A nanobody against a GIY-YIG catalytic domain

An aspartate stood out on this target, a negative charge set among the hydrophobic side chains of a helix. The target was a GIY-YIG catalytic domain-containing protein from Flavobacteriales, possibly one domain of it, and the binder was a nanobody. All structures and binding effects described here were computed, and none was measured.

Target sequence: MNEIFKPENFKSLKDLDECKLNFAGIYALRIMDISSFPLQLRSEIEDKKSSIIYIGKASKNLGKRLEEECRGKSHGTFFRGIGALINFKPPKGSLIGKANSNNYKFSSIDSAKIINWMNDNLQFDYLKVEKNIDFIEKDLIKHFEPILNTTHNPKKSKYLALLRKECINIALE

Starting nanobody: QVQLQESGGGLVQAGGSLRLSCAASGSTSGIILMGWYRQAPGKQREFVAISWLFGDYYAGSVKGRFTISRDNAKNTVYLQMNSLEPEDTAVYYCNVLTTRDTYWGQGTQVTVSA

Folding the sequences together gives this model.
């Protein structure tokens, strides 16, 4: 068995061409230099054998999923996690009166900064996977223990959980 | 590229056994997962069993009756099928995942008579 998601096979997120990834699969995101993270998270990463910070899947279109996650088209769990981690906050009170009190968004200016940070600091790799994608993803998350995955990850970051909660509280103020 | 050759199918009575083999050739150093799927007439291709670095996995309908194994020196995956039932009748396909692509064999017919 060859090693999966070797660091030398990763490409810069700047170089993502979503049109070339029109298939189902699993993606991995890695941090190029852990010094780009806060010290508290850095120590959690240093105890792991891998610089992979997130693993996700796409049942239909891997390129579209990566674009959604990394280009701020929706402020999903991953995008909000990165923003929180690099010290962005949503606008105070921005969820007051909204139907979904947990799905805050960063401002458009802050979103652009978050996207630029990801392009500068993250790399991606992928597996083309047609079948059994759910359990393959689960096994990979258990093996790599990526700091930003919460589902299927017994070693998810407690520090990131505090930052996510802070962002929700600000959005509800 | 990876080429796959299945063998070991055939006709067997209910309660009997068969052993399927799938040999991989070509660019085999990139293989990370080998497995078996099956397709009965008029049905979708369904998962049977896979073997990869993190373990062996089975569909619920075959667990306890079927065993997957590998010979990594020969790049060959096996499916030992015991206690066969008429509902196991299908074309069985070998499946191989590399880091960049997925490959399928041509299939081998298994027919289980009552």

Numbering runs sequentially along each chain, without an antibody scheme. The aspartate was the target's Asp139, flanked by Phe135, Ile136, Leu140 and His143, and the nanobody's CDR2 covered this helix. CDR3 followed the target's strand and loop from Tyr126 to Glu130, CDR1 approached the N-terminus around Ile4, and framework residues met Lys131 and Asn132. Each variant was made from the best design so far, the incumbent, and compared with it. Substitutions always refer to the nanobody.

The first variant carried I32V, Y57K, L97Q and T102S, and predicted binding was essentially unchanged. In CDR1, the shorter Val32 lost the target's Ile4 and only grazed Leu127. In CDR2, Lys57 replaced a hydrogen bond to Asp139 with a salt bridge. In CDR3, Gln97 traded contact with Val129 for a hydrogen bond to the Lys128 backbone, while Ser102 moved its hydrogen bond from that backbone to Glu130. Polar gains may have offset lost packing. The starting design remained the incumbent.

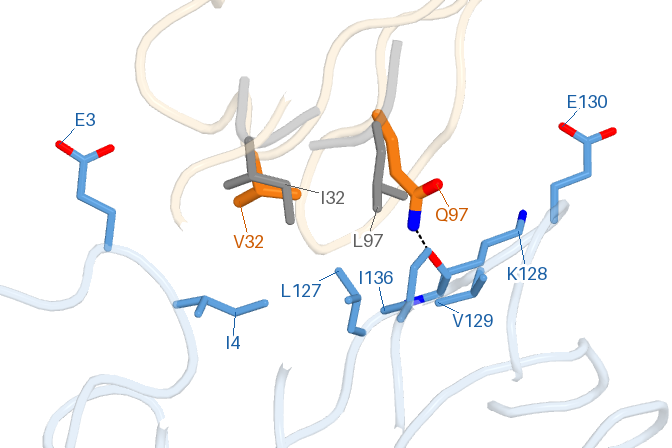
L97Q and I32V near the target's Ile4, Leu127, Lys128 and Val129, with old side chains gray, new ones orange and target residues blue. Only one of the repeated predictions is pictured each time, with dashes for its possible hydrogen bonds; only those that persist from model to model count as bonds in the text.

With W52Y, Y57T and L97E, predicted binding was much weaker, and no reliable complex emerged. The nanobody's Trp52 and Tyr57 had both hydrogen-bonded to Asp139, and Leu97 had rested against Val129. A carboxylate beside that valine could be costly, but the cause could not be isolated.

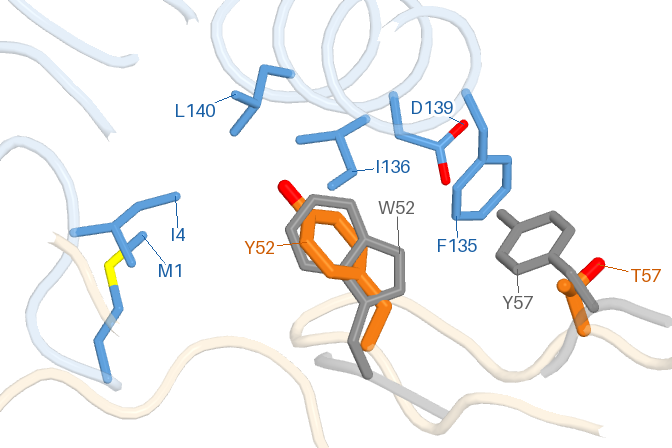
W52Y and Y57T beside the target's Phe135, Ile136, Asp139 and Leu140.

The combination of I50F, L97M, R100N and T102S gave stronger predicted binding. The larger Phe50 in CDR2 added the target's Asn132 to its contact with Phe135, and the flexible Met97 reached Ile136 as well as Val129. Asn100 gave up the arginine's salt bridge to Asp125 and its hold on Tyr126, while Ser102 hydrogen-bonded to Glu130 instead of the Lys128 backbone. Broader packing plausibly outweighed the polar losses. This variant became the incumbent.

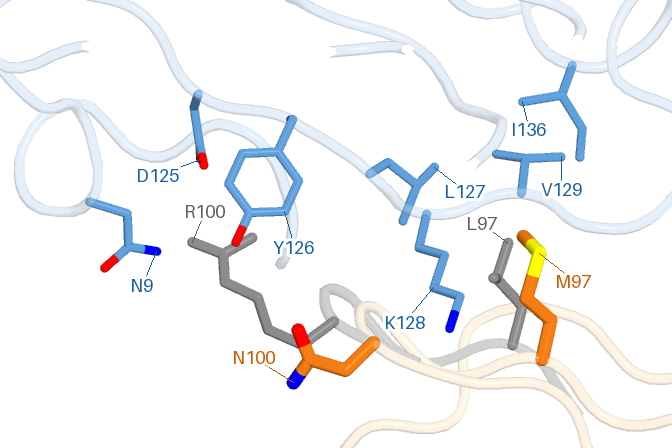
L97M and R100N with the target's Asp125, Tyr126, Val129 and Ile136.

Predicted binding was stronger after G30S, F50L, S51R and Y57K. The nanobody's Leu50 kept the partners of the phenylalanine, and neither Ser30 nor Arg51 made a lasting contact. Where Tyr57 had bonded to Asp139, Lys57 lay against Phe135 and hydrogen-bonded to Asn132, and Trp52 also gained Phe135. Better coverage of that target ring may have helped, though no substitution could be credited alone. All four were carried forward.

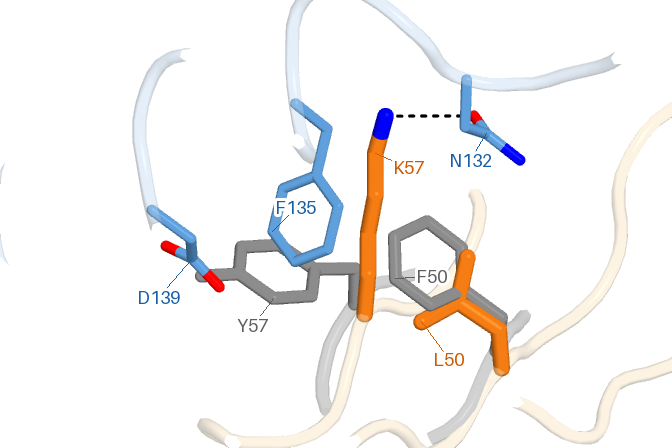
F50L and Y57K beside the target's Asn132, Phe135 and Asp139.

L53I, F54S and S102N together left predicted binding about where it was. In CDR2, Ile53 touched the target's Met1 as well as Ile4, while Ser54 exchanged the ring's contacts with Leu140 and His143 for a hydrogen bond to Asp139. Asn102 added hydrogen bonds to the Lys128 and Glu130 backbone. The new bonds perhaps compensated for the missing ring, and the incumbent stayed.

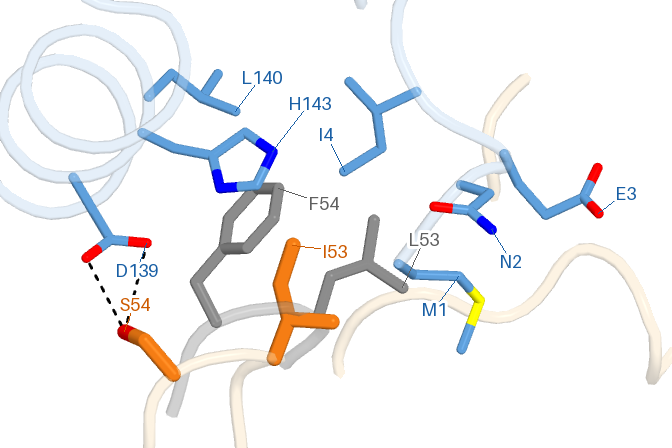
F54S and L53I near the target's Met1, Ile4, Asp139, Leu140 and His143.

A variant bearing I32Y, L53I, F54I and D101T was predicted to bind much more weakly. Tyr32 kept the target's Ile4 and Leu127 and bonded to the Lys128 backbone, and Ile53 again reached Met1. However, Ile54 left Leu140 and put a nonpolar group against Asp139, Thr101 in CDR3 lost the salt bridge to Lys128, and Met97 slipped off Ile136. Covering a carboxylate without offering it a bond may have contributed.

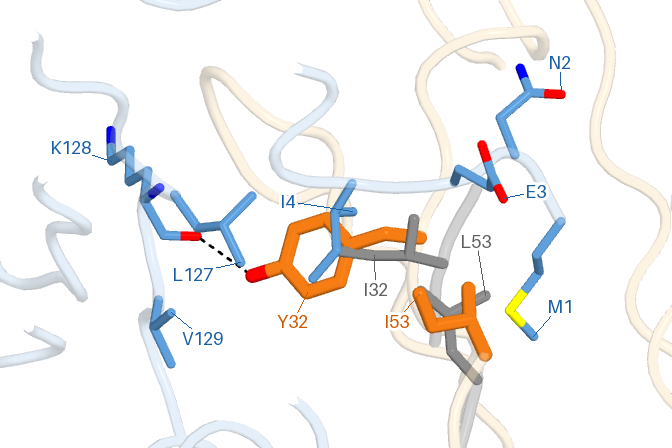
I32Y and L53I with the target's Met1, Ile4, Leu127 and Lys128.

W52L, F54H, K57H and N100E made predicted binding much weaker, leaving no trustworthy model of the complex. The nanobody's Trp52 had spanned Phe135, Ile136 and Leu140 while donating a hydrogen bond to Asp139. Leucine is smaller and has no side-chain donor, a plausible liability, although its neighbours on the helix, Phe54 and Lys57, were replaced too.

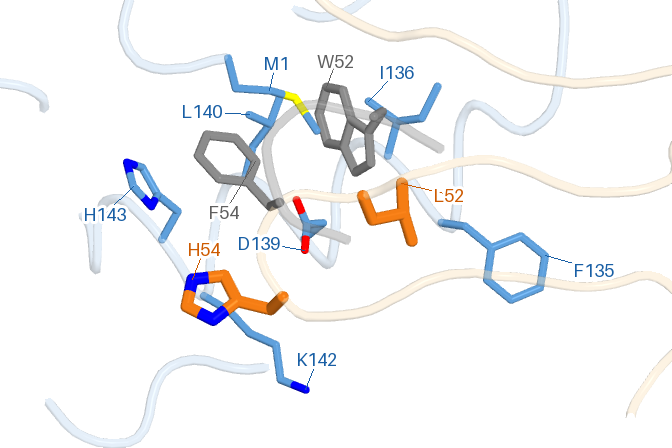
W52L and F54H beside the target's Ile136, Asp139, Leu140 and His143.

The set L50I, M97Q and D101N also gave much weaker predicted binding. Ile50 retained the target's Asn132 and Phe135, but Gln97 lost Ile136 and merely brushed Val129 and its neighbours, and Asn101 could not keep the salt bridge to Lys128. Unlike in the first variant, Gln97 found no backbone hydrogen bond, so its lost packing apparently went unrepaid.

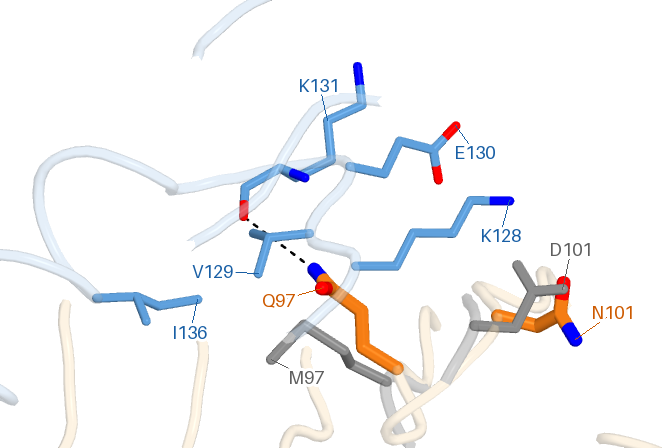
M97Q and D101N near the target's Lys128, Val129 and Ile136.

For K57T, D101W and S102K, predicted binding was far weaker, and the nanobody could not be placed with confidence. Threonine was probably too short to reproduce the contacts of Lys57 with Asn132 and Phe135. Replacing Asp101 and adding Lys102 also made CDR3 more positive near the target's Lys128 and Lys131, which may have been unfavourable.

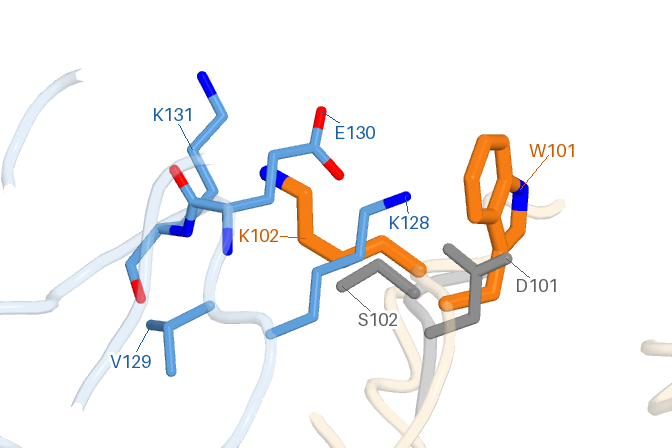
S102K and D101W, laid onto the earlier design's pose, with the target's Lys128, Glu130 and Lys131.

L53F, F54E, M97T and N100T led to much weaker predicted binding, with no dependable binding mode. The nanobody's Phe54 had covered Leu140 and His143, and a glutamate there might be repelled by the nearby Asp139. Thr97 also lacked the length with which methionine had bridged Val129 and Ile136.

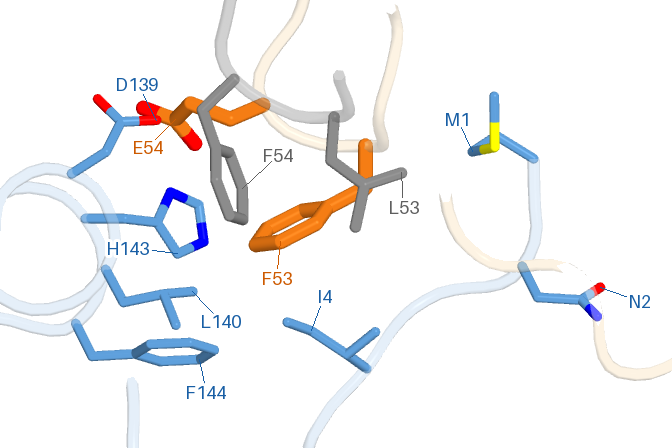
L53F and F54E near the target's Ile4, Asp139, Leu140 and His143.

Predicted binding held steady with N100R, D101N and S102T. Arg100 restored the salt bridge to the target's Asp125 and its contacts with Tyr126, Asn101 lost the salt bridge to Lys128, and Thr102 stayed against Glu130. The nanobody's Thr99 also paired with the Lys128 backbone. One ion pair seemed to substitute for another, and the incumbent was kept.

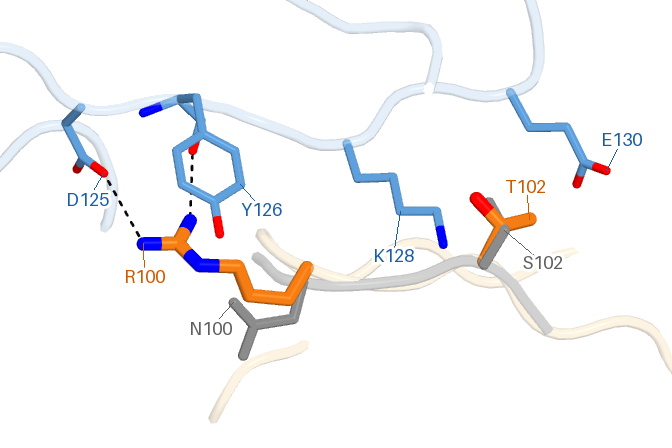
N100R and S102T with the target's Asp125, Tyr126, Lys128 and Glu130.

With L53V, D56N, N100H and S102G, predicted binding was weaker. Val53 touched the target's Met1 and Ile4, and His100 gained Tyr126 and its backbone. Against that, Asn56 in CDR2 lost a marginal contact with Phe135, and Gly102 let go of Glu130. Glycine may also have loosened CDR3, but the contacts alone did not clearly explain the decline.

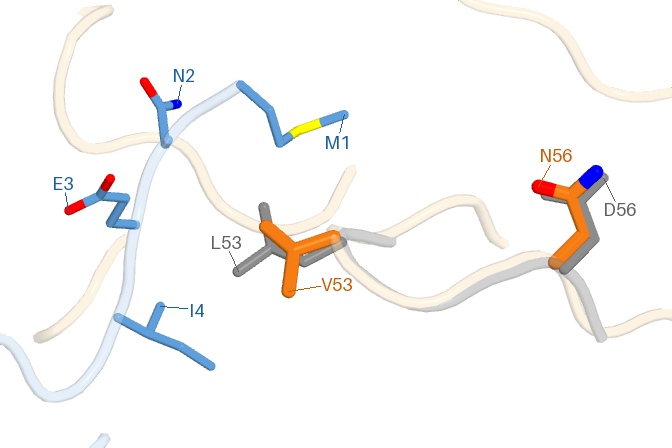
L53V and D56N with the target's N-terminal residues Met1 to Ile4.

I32L, L33I, D101A and S102G yielded much weaker predicted binding and no credible complex. In CDR1, Ile32 had touched the target's Ile4 and Leu127, and Leu33 had met Ile136. Swapping these isomers preserved hydrophobicity but altered shape. Meanwhile CDR3 lost the side chains that had engaged Lys128 and Glu130, so either loop could have been responsible.

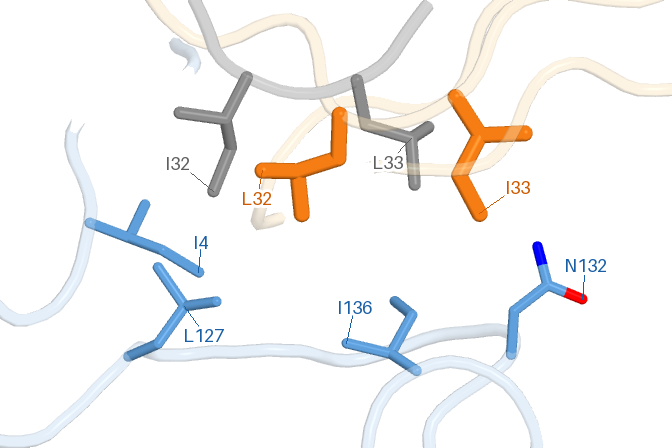
I32L and L33I beside the target's Ile4, Leu127 and Ile136.

Under F54H, K57F and D101H, predicted binding was far weaker, and the placement of the nanobody was uncertain. A more polar ring replaced the one covering the target's Leu140 and His143, position 57 could no longer hydrogen-bond to Asn132, and the acidic partner of Lys128 disappeared. Their separate costs remained unknown.

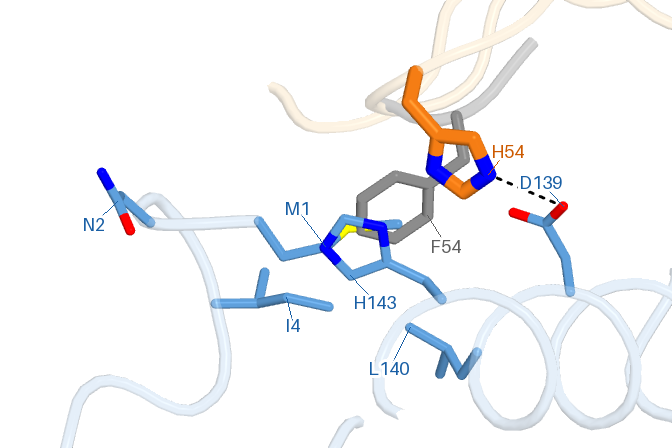
F54H near the target's Asp139, Leu140 and His143.

The CDR2 substitutions L50F, W52Y and L53Q made predicted binding stronger. Phe50 shifted from the target's Asn132 to Ile136 while keeping Phe135. Tyr52 released Phe135 and Ile136, kept Leu140 and the hydrogen bond to Asp139, and reached Ile4. Gln53 traded side-chain contact with Ile4 for a bond to its backbone and contact with Glu3, and the nanobody's Ile31 paired with the Asn2 backbone. A firmer hold on the N-terminus may have outweighed the losses, which included the Asp101 salt bridge. W52Y had appeared in a much weaker predicted binder earlier, so its companions evidently mattered. This variant became the incumbent.

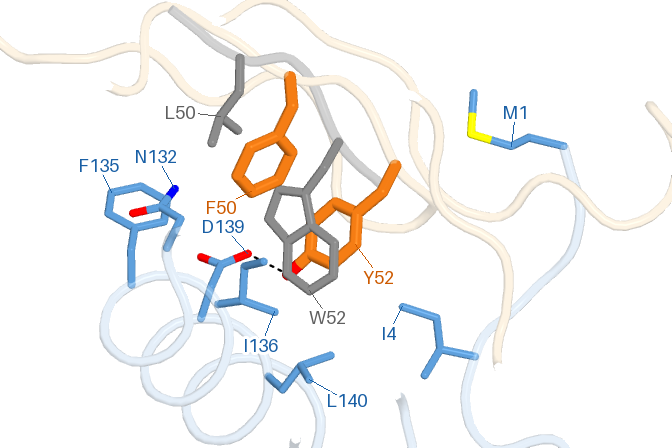
W52Y and L50F with the target's Ile4, Phe135, Ile136, Asp139 and Leu140.

I32V, F50I, Y52W and N100R produced much weaker predicted binding. Val32 kept the target's Ile4 but lost Asn2 and Leu127. Ile50 left Ile136, while Trp52 regained it and left Ile4, and Gln53 lost Glu3 and its backbone bond. Arg100 recovered the salt bridge to Asp125, which apparently could not make up for the looser grip on the N-terminus. The incumbent stood.

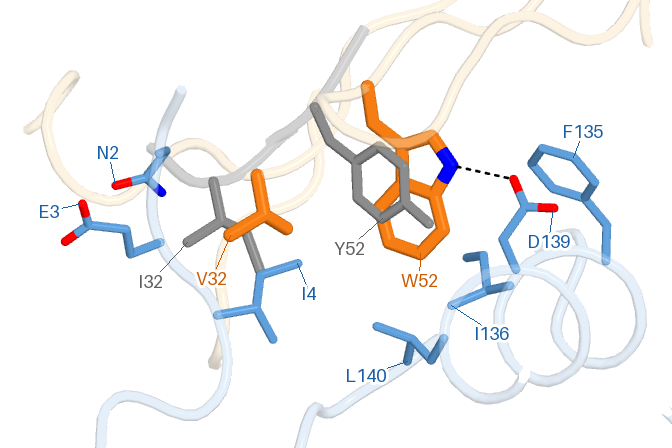
Y52W and I32V near the target's Asn2, Ile4, Ile136 and Asp139.

The best design overall was therefore the variant that introduced L50F, W52Y and L53Q. Relative to the start it carried G30S, I50F, S51R, W52Y, L53Q, Y57K, L97M, R100N and T102S. Its predicted binding was much stronger than that of the start, and its interface was modelled with confidence.

Final nanobody: QVQLQESGGGLVQAGGSLRLSCAASGSTSSIILMGWYRQAPGKQREFVAFRYQFGDKYAGSVKGRFTISRDNAKNTVYLQMNSLEPEDTAVYYCNVMTTNDSYWGQGTQVTVSA

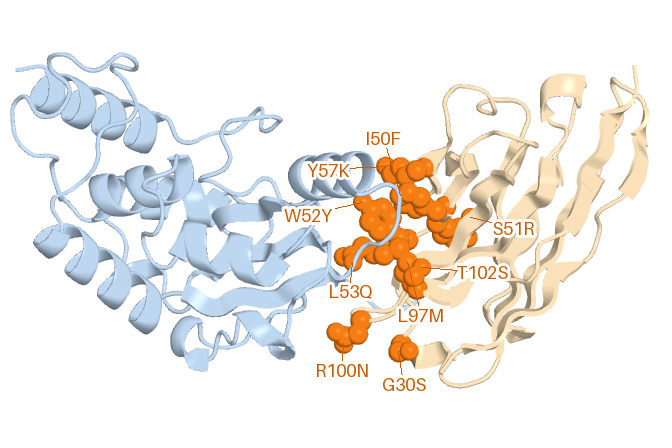
The whole final complex, with the target pale blue, the nanobody pale orange and side chains that differ from the start shown as orange spheres.

The predictions favoured a binder that covered the target's hydrophobic helix face while satisfying Asp139. In the best design, this meant Phe50 against Phe135 and Ile136, an aromatic hydrogen-bond donor at 52 for Asp139, Phe54 against Leu140, His143 and Phe144, and Lys57 lying along Phe135 to form a salt bridge with Asp139. At the target's N-terminus, they favoured Ile32 spanning Ile4 and Leu127, with Gln53 and the Ile31 backbone supplying hydrogen bonds. Along the strand, they favoured a long nonpolar side chain at 97 for Leu127 and Val129, backbone pairing through Thr99, and a small polar residue at 102 for Glu130.

The salt bridges from CDR3 appeared dispensable, since the best design had neither. The predictions argued against acidic residues at the nanobody's positions 54 and 97, leucine at 52, threonine at 57 and glycine at 102. Each was tested only alongside other substitutions, so these cautions remain inferences.